Design review of a minibinder against a VapC family toxin

The target was a type II toxin-antitoxin system VapC family toxin from Bacteroidota.

Target sequence: MNKKYILDTCIMLHIVRDSDVWKCVDLEFKPFTDPNEAFLAFVSVGEVLSLAKQLRWKEKKIRRLEEAINKLTILEMTRETISHYVEIDFYSQGKSEDQPLPPGMTARNMSKNDLWIAATAVEVNAEIITTDKDFSHLDKVFCKVHYVDIKNLPK

Starting binder sequence: MPTLEDLIYIGEKVKNEKLKKAIRYMILLLIQFGEVNDEEIIKEAREVARENGGLDELIRRLKSQ

The two are predicted to dock like this:
């Protein structure tokens, strides 16, 4: 069964660092292994590049980033992406009468970057892999969300 | 959104073509949104990008001004 995954910015940082978080994600989801497909939202490329400068990445980390980019598809923003962005934002704020938040979940103002990541995932029917709980209210409503708890990694 | 300085820093180090295209596109967006106000530089940068001059040539022109 082929799966489509979108990786958030934090997962990309873990890939570059070859962290235990990445090793667990790789083992569980195998996002770079056929027939699975890995995607990266355009906004996440921008965030990673900004962090590369801030953290003064040198040759080794730049090569790791390039190896990862070579295995995934960067998705550009389109008018369809904007439509999903608006819908997800309205829902997340608890303002949608047609799609109320699930019982027990609180309204939230998602960051602009997280909204773009989510909108991109919905557009291409990808599942989100993230270390951020801010996507949890989207799970099974807009797309499948895989929350990776970095404090409780599977062994 | 990365700054022009961020994009130049990493753009000089990158060899991957997908990443070069993304960086070039982001630089052109920053130019369009007014991070570079010299109209002759803006026109020149866009022509270099359109003619497949690549990221390296775009960066060279930006740094020379």
């Amino acid at each position: 069964m082929n799966k489509k995954y979108i990786l958030d910015t934090c997962i990309m940082l873990h890939i570059v660092r070859d962290s235990d978080v990445w090793k667990c994600v790789d083992l569980e989801f195998k996002p770079f292994t056929d027939p699975n497909e890995a995607f990266l939202a355009f906004v996440s490329v921008g965030e990673v590049l900004s962090l590369a400068k801030q953290l003064r990445w040198k040759e080794k980390k730049i090569r790791r980033l390039e190896e990862a980019i070579n295995k995934l598809t960067i998705l550009e923003m389109t008018r369809e992406t904007i439509s999903h962005y608006v819908e997800i934002d309205f829902y997340s704020q608890g303002k949608s009468e047609d799609q109320p938040l699930p019982p027990g979940m609180t309204a939230r103002n998602m960051s602009k970057n997280d909204l773009w990541i989510a909108a991109t995932a919905v557009e291409v029917n990808a599942e989100i892999i993230t270390t951020d709980k801010d996507f949890s209210h989207l799970d099974k409503v807009f797309c499948k969300v895989h929350y990776v708890d970095i404090k409780n990694l599977p062994k | 959104m990365p700054t022009l300085e961020d994009l130049i820093y990493i753009g000089e180090k990158v060899k991957n073509e997908k990443l070069k295209k993304a960086i070039r596109y982001m630089i052109l967006l920053l130019i369009q949104f007014g991070e570079v106000n010299d109209e002759e530089i803006i026109k020149e940068a866009r022509e270099v990008a359109r003619e497949n001059g690549g990221l390296d040539e775009l960066i060279r022109r930006l740094k020379s001004q």

All structures and binding effects described here were computed rather than measured, and they may be mistaken.

The first variant combined L7T and I10L in the binder's first helix with I23A in its second. The starting design could not be placed reliably on the target, so none of the original residues had assignable contacts. Together the substitutions were predicted to be deleterious, and the starting design remained the current lead. The variant's placement was also uncertain. L7T and I23A both removed hydrophobic bulk, which may have loosened helix packing, but the individual effects could not be separated.

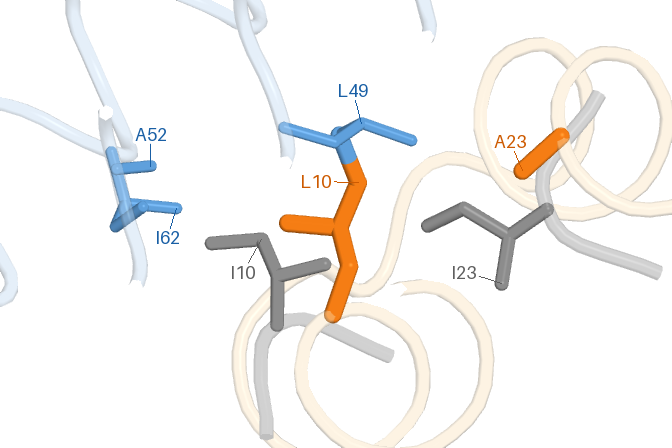
Binder substitutions I10L and I23A, with old side chains in gray, new ones in orange, and target residues L49, A52 and I62 in blue. The close-ups each come from a single predicted structure, whose polar contacts are dashed; the text counts only contacts that most of the models share.

E5R reversed the charge of a first-helix glutamate with no established target partner. It was expected to reduce affinity and was dropped. No dependable binding mode emerged. One possible cost lay within the binder, since glutamate generally suits the start of a helix better than arginine does.

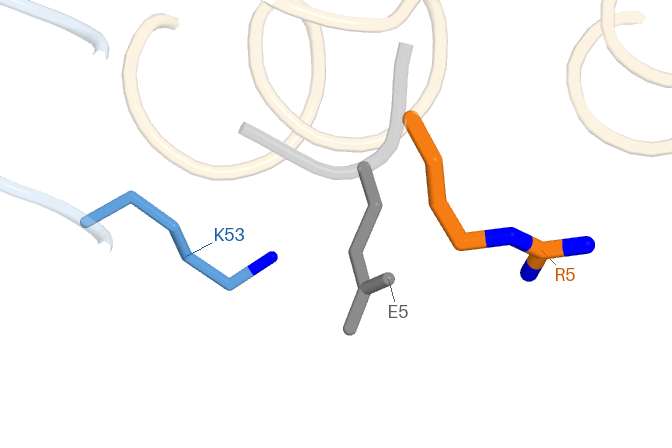
Binder substitution E5R, shown with target K53.

K18E made the opposite charge reversal early in the second helix, where the lysine's contacts were unresolved. The prediction was deleterious, leaving the current lead unchanged. The glutamate could not be located against the target either, so it was unclear whether the charge or the shorter reach mattered.

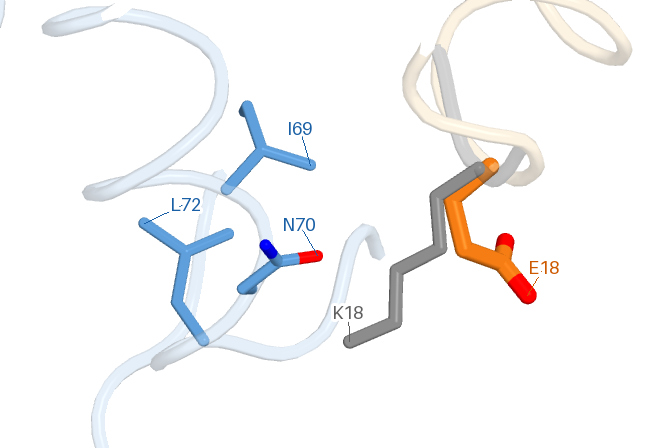
Binder substitution K18E, with target I69, N70 and L72.

A22F put an aromatic ring in place of a second-helix alanine whose target neighbors were unknown. Reduced affinity was expected, and the alanine stayed. A rigid ring may have been hard to accommodate, although the complex was too uncertain to show a clash.

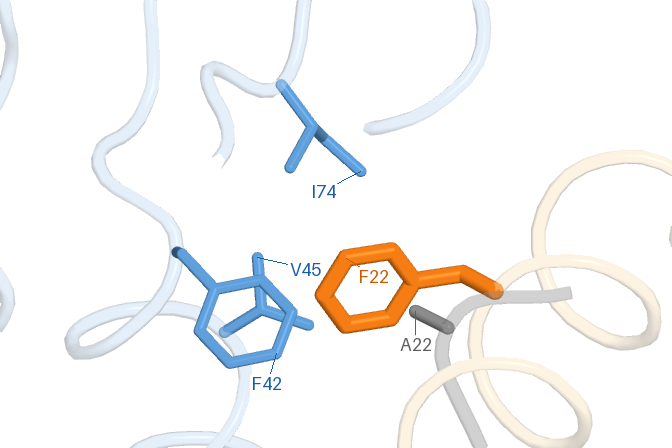
Binder substitution A22F, with target F42, V45 and I74.

At the end of the first helix, K13S shortened a lysine that had no defined contacts. This was predicted to be deleterious and was set aside. The serine had no clear partners, and its weaker preference for helices or the loss of the long, charged side chain could have contributed.

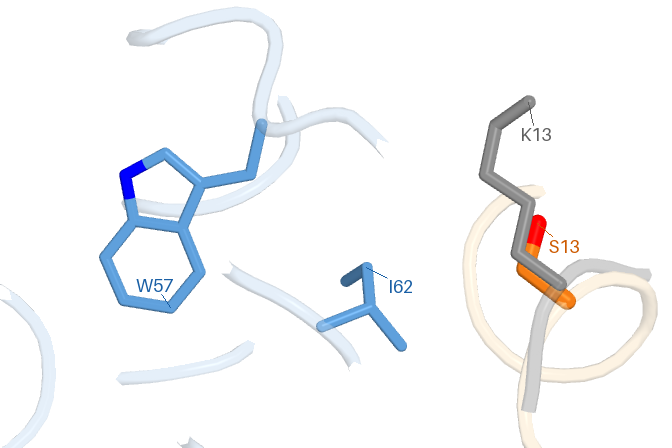
Binder substitution K13S, shown with target W57 and I62.

The next variant joined E5L and Y9L in the first helix to K15M in the following loop. None of the replaced residues had a trustworthy position on the target. The combination was expected to reduce affinity and was not kept. Exchanging charged and aromatic side chains for aliphatic ones produced no settled interface, and no single substitution could be blamed.

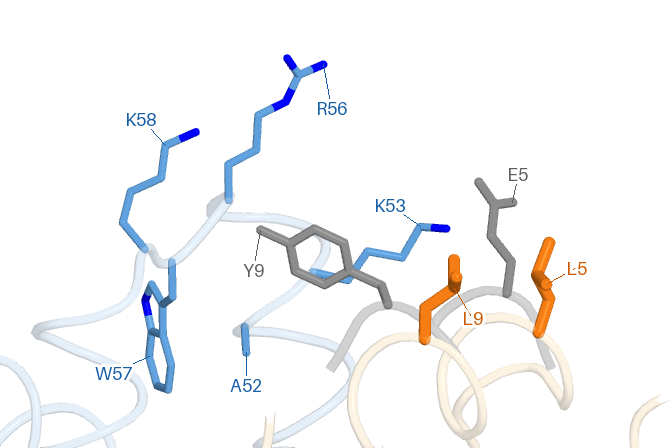
Binder substitutions Y9L and E5L, with target A52, K53, R56, W57 and K58.

I23Q introduced a polar amide in place of a second-helix isoleucine with undetermined contacts. A deleterious effect was predicted, so the isoleucine was retained. The binding mode remained unclear. As with the earlier variant containing I23A, the result was consistent with a need for hydrophobic bulk at this position.

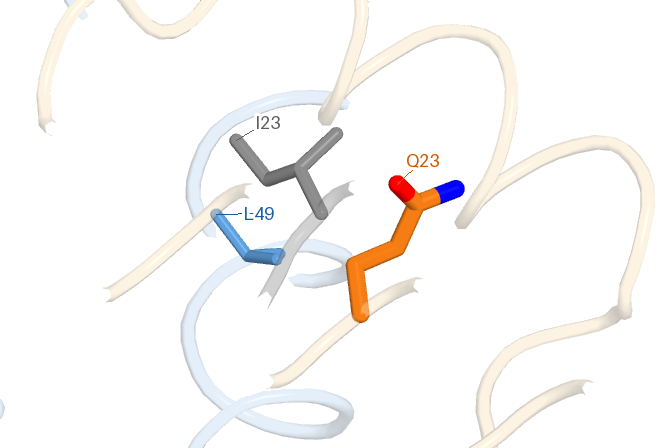
Binder substitution I23Q, shown with target L49.

A22E returned to the second-helix alanine, still without known partners, and made it acidic. The change was expected to reduce affinity and was discarded. No reliable contacts explained this, though the position may have tolerated a charge as poorly as it did a large ring.

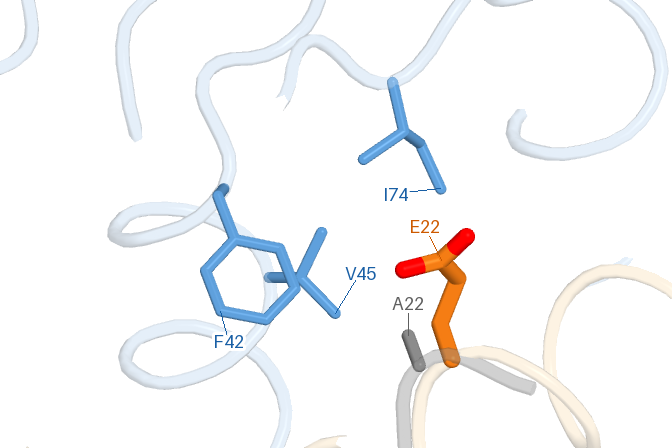
Binder substitution A22E, with target F42, V45 and I74.

L19A trimmed a second-helix leucine, whose place at the interface was undefined, to a methyl group. It was predicted to be deleterious, and the current lead stood. The variant had no convincing placement. Because alanine favors helices, lost hydrophobic surface seemed a likelier cause than a disrupted backbone.

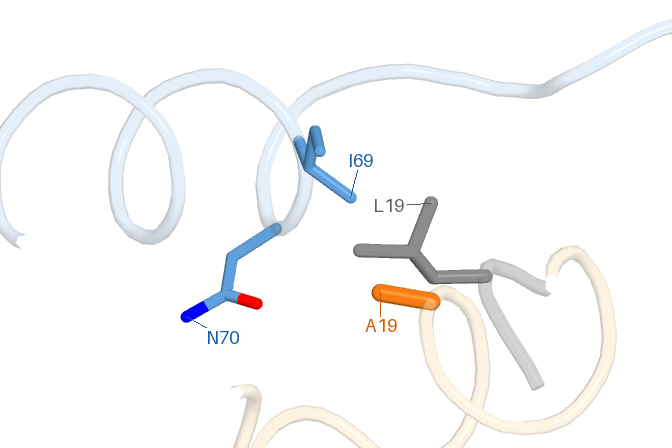
Binder substitution L19A, with the old binder laid onto the new pose and target I69 and N70 drawn.

L19Y exchanged the same unplaced leucine for a larger aromatic residue with a hydroxyl group. Affinity was expected to fall, and the substitution was not adopted. The tyrosine's contacts could not be established, leaving both its shape and its polar tip as possible liabilities.

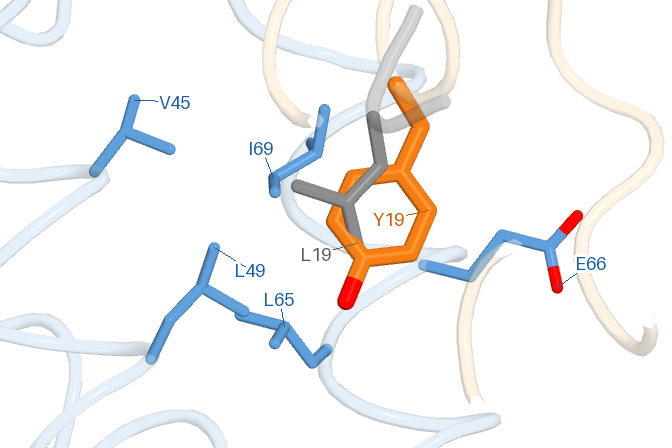
Binder substitution L19Y, with target V45, L49, L65, E66 and I69.

L19F replaced that leucine with the ring alone, without the hydroxyl. This too was predicted to be deleterious and gave no dependable complex, so the leucine stayed. Taken together, the alanine, tyrosine and phenylalanine results suggested a preference for a medium-sized aliphatic side chain.

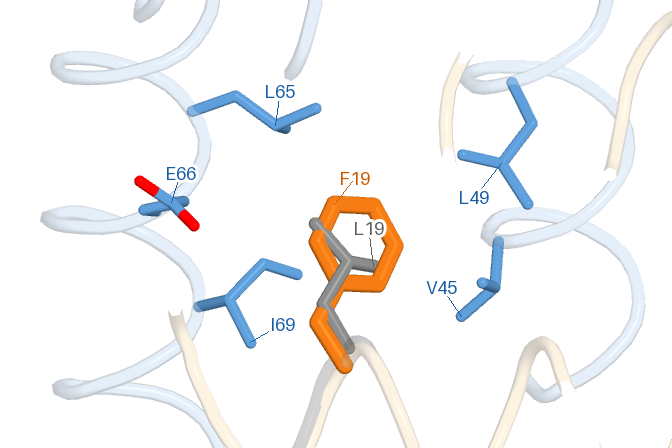
Binder substitution L19F, with target V45, L49, L65, E66 and I69.

In the loop between the first two helices, V14N altered a valine with no identifiable target contacts. The variant was expected to reduce affinity and went no further. Its orientation was unresolved, but a polar amide may have weakened hydrophobic packing that supported the loop.

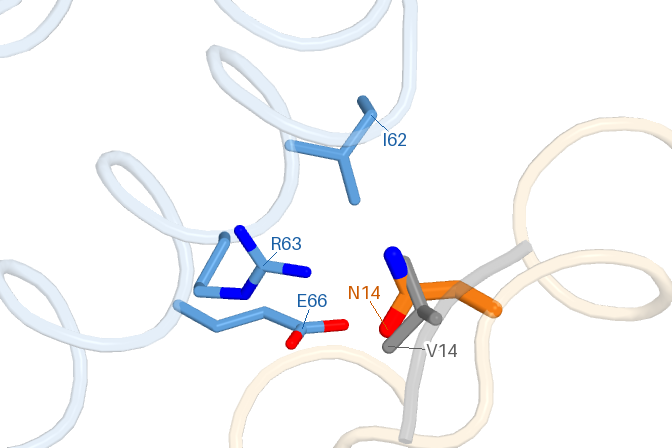
Binder substitution V14N, with target I62, R63 and E66.

Another variant combined L7D in the first helix, K15E in the loop and M26L in the second helix, all at positions with unknown partners. The set was predicted to be deleterious, and the starting design remained the current lead. There were no credible new contacts to interpret. Like L7T, L7D made a hydrophobic helix position polar, but neither was tested alone.

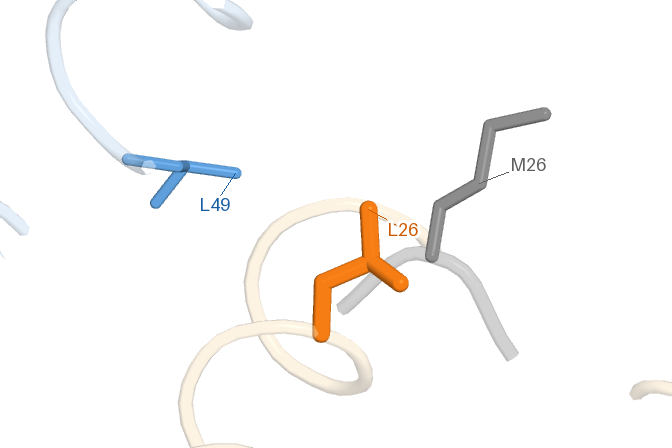
Binder substitution M26L, with the old binder laid onto the new pose and target L49 drawn.

D6I put a branched hydrophobic residue in place of a first-helix aspartate with no assignable contacts. It was predicted to be beneficial, and the variant became the current lead. The binder now adopted a well-defined position, with its I6 resting against target S50 and K53. Isoleucine probably suited the hydrocarbon portion of that lysine's side chain, whereas an aspartate would have been costly to shield from water, even near a positive charge.

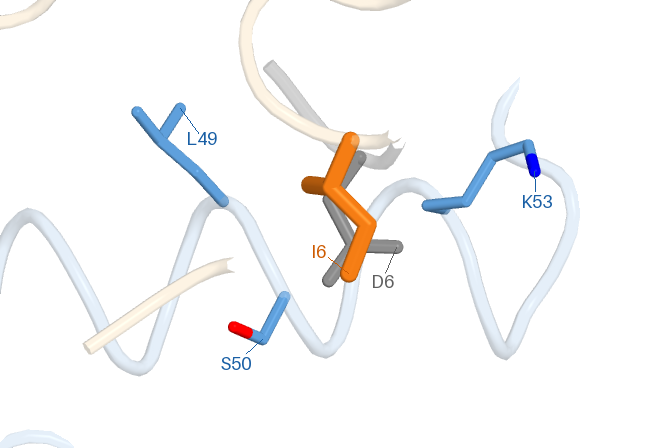
Binder substitution D6I, with target L49, S50 and K53.

On the D6I background, Y9W, K15E and A22L were introduced together. In the binder's first helix, Y9 had lain against target K53. Binder loop residue K15 had made a backbone hydrogen bond to target E66 while sitting near the like charge of target R63, and binder A22 in the second helix had only grazed target F42 and V45. The combination was expected to enhance affinity greatly, and all three substitutions passed into the current lead.

Binder W9 now covered target A52 as well as K53, and binder L22 nestled against target F42 and I74. Binder E15 kept the backbone hydrogen bond, leaned on target R63 and formed a salt bridge with it, although it also lay near the negative charge of target E59. Elsewhere, binder I10 gained packing against target L49 and I62, and binder K13 against target I62.

The larger ring and the exchange of repulsion for attraction were both plausible contributors. So was the leucine, which may have filled a hydrophobic space that was too large for alanine and unsuited to rigid phenylalanine or charged glutamate. None could be credited individually, and K15E had also appeared in the unfavorable combination with L7D and M26L.

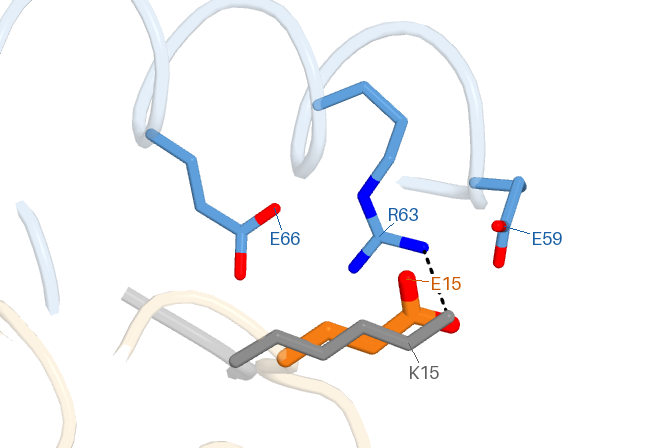
Binder substitution K15E, with target E59, R63 and E66.

Y25Q changed a second-helix tyrosine that had packed against target F42 and hydrogen-bonded to target E76. The prediction was beneficial, and this variant took over as the current lead. Glutamine preserved both interactions, and binder L19 gained contact with target I69. The slimmer, more flexible side chain may have let the helix settle more closely while still offering a hydrogen-bond donor to the acidic partner.

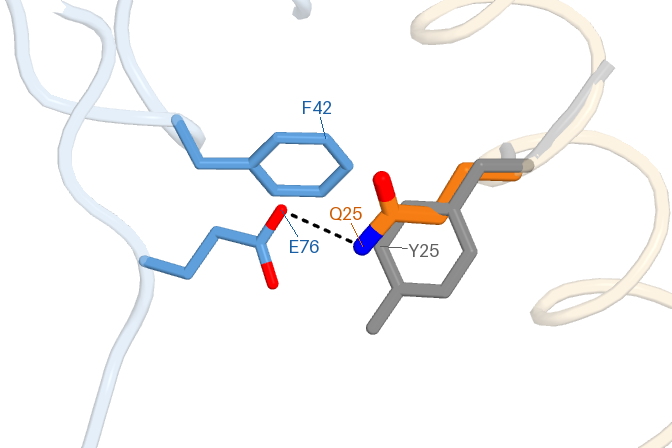
Binder substitution Y25Q, shown with target F42 and E76.

P2L, L19D and Q25K were then combined. Binder P2, just ahead of the first helix, had touched target G46. In the second helix, binder L19 had packed against target L65 and I69, while binder Q25 had contacted target F42 and hydrogen-bonded to target E76. The variant was predicted to be strongly deleterious, and the current lead was kept. The binder could no longer be placed reliably. L19D was a plausible cause, since it put a charge where leucine had met a hydrophobic patch, and every other replacement of that leucine had been unfavorable. Contributions from P2L and Q25K could not be excluded.

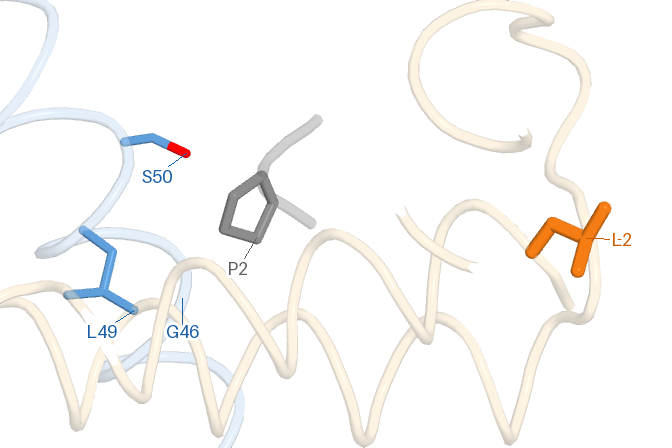
Binder substitution P2L, with the variant laid onto the earlier design's pose and target G46, L49 and S50 drawn.

The best design overall carried D6I, Y9W, K15E, A22L and Y25Q. It had a confidently modelled interface and was expected to bind far better than the starting design.

Final binder sequence: MPTLEILIWIGEKVENEKLKKLIRQMILLLIQFGEVNDEEIIKEAREVARENGGLDELIRRLKSQ

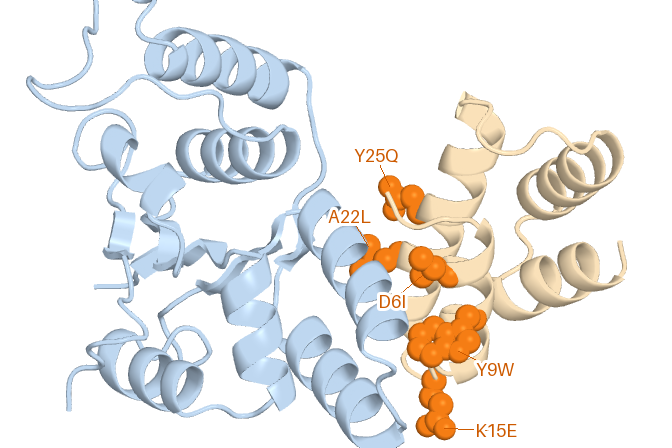
The whole final complex, with the target in pale blue, the binder in pale orange and the side chains that differ from the start as orange spheres.

For this target, the predictions favored two binder helices presenting hydrophobic side chains to a largely helical surface. On the first helix, that meant an aliphatic I6 against target S50 and K53, a broad aromatic W9 against target A52 and K53, and I10 against target L49 and I62. On the second, it meant medium-sized aliphatic residues, with binder L19 on target L65 and I69, binder L22 on target F42 and I74, and binder I23 on target L49. Binder M26 and L29 added to the packing around target F42, where the polar binder Q25 was preferred to tyrosine and kept a hydrogen bond to target E76.

The favored design also made polar contacts in and around the connecting loop. The acidic binder E15 paired with target R63, binder K13 made a backbone hydrogen bond to the same arginine, and binder E15 and N16 made backbone hydrogen bonds to target E66. Binder N16 also hydrogen-bonded to target N70, and binder K18 to the backbone of target I69 and L72.

The predictions argued against aspartate at binder position 6, small or aromatic residues and probably a charge at 19, phenylalanine or glutamate at 22, and loss of hydrophobic bulk at 23. They also disfavored E5R, K13S, V14N and K18E. Most of these cautions came from variants without a reliable binding mode, so they carried less structural support than the preferences for isoleucine at binder position 6 and glutamine at 25, each of which was tested alone and gave a defined interface.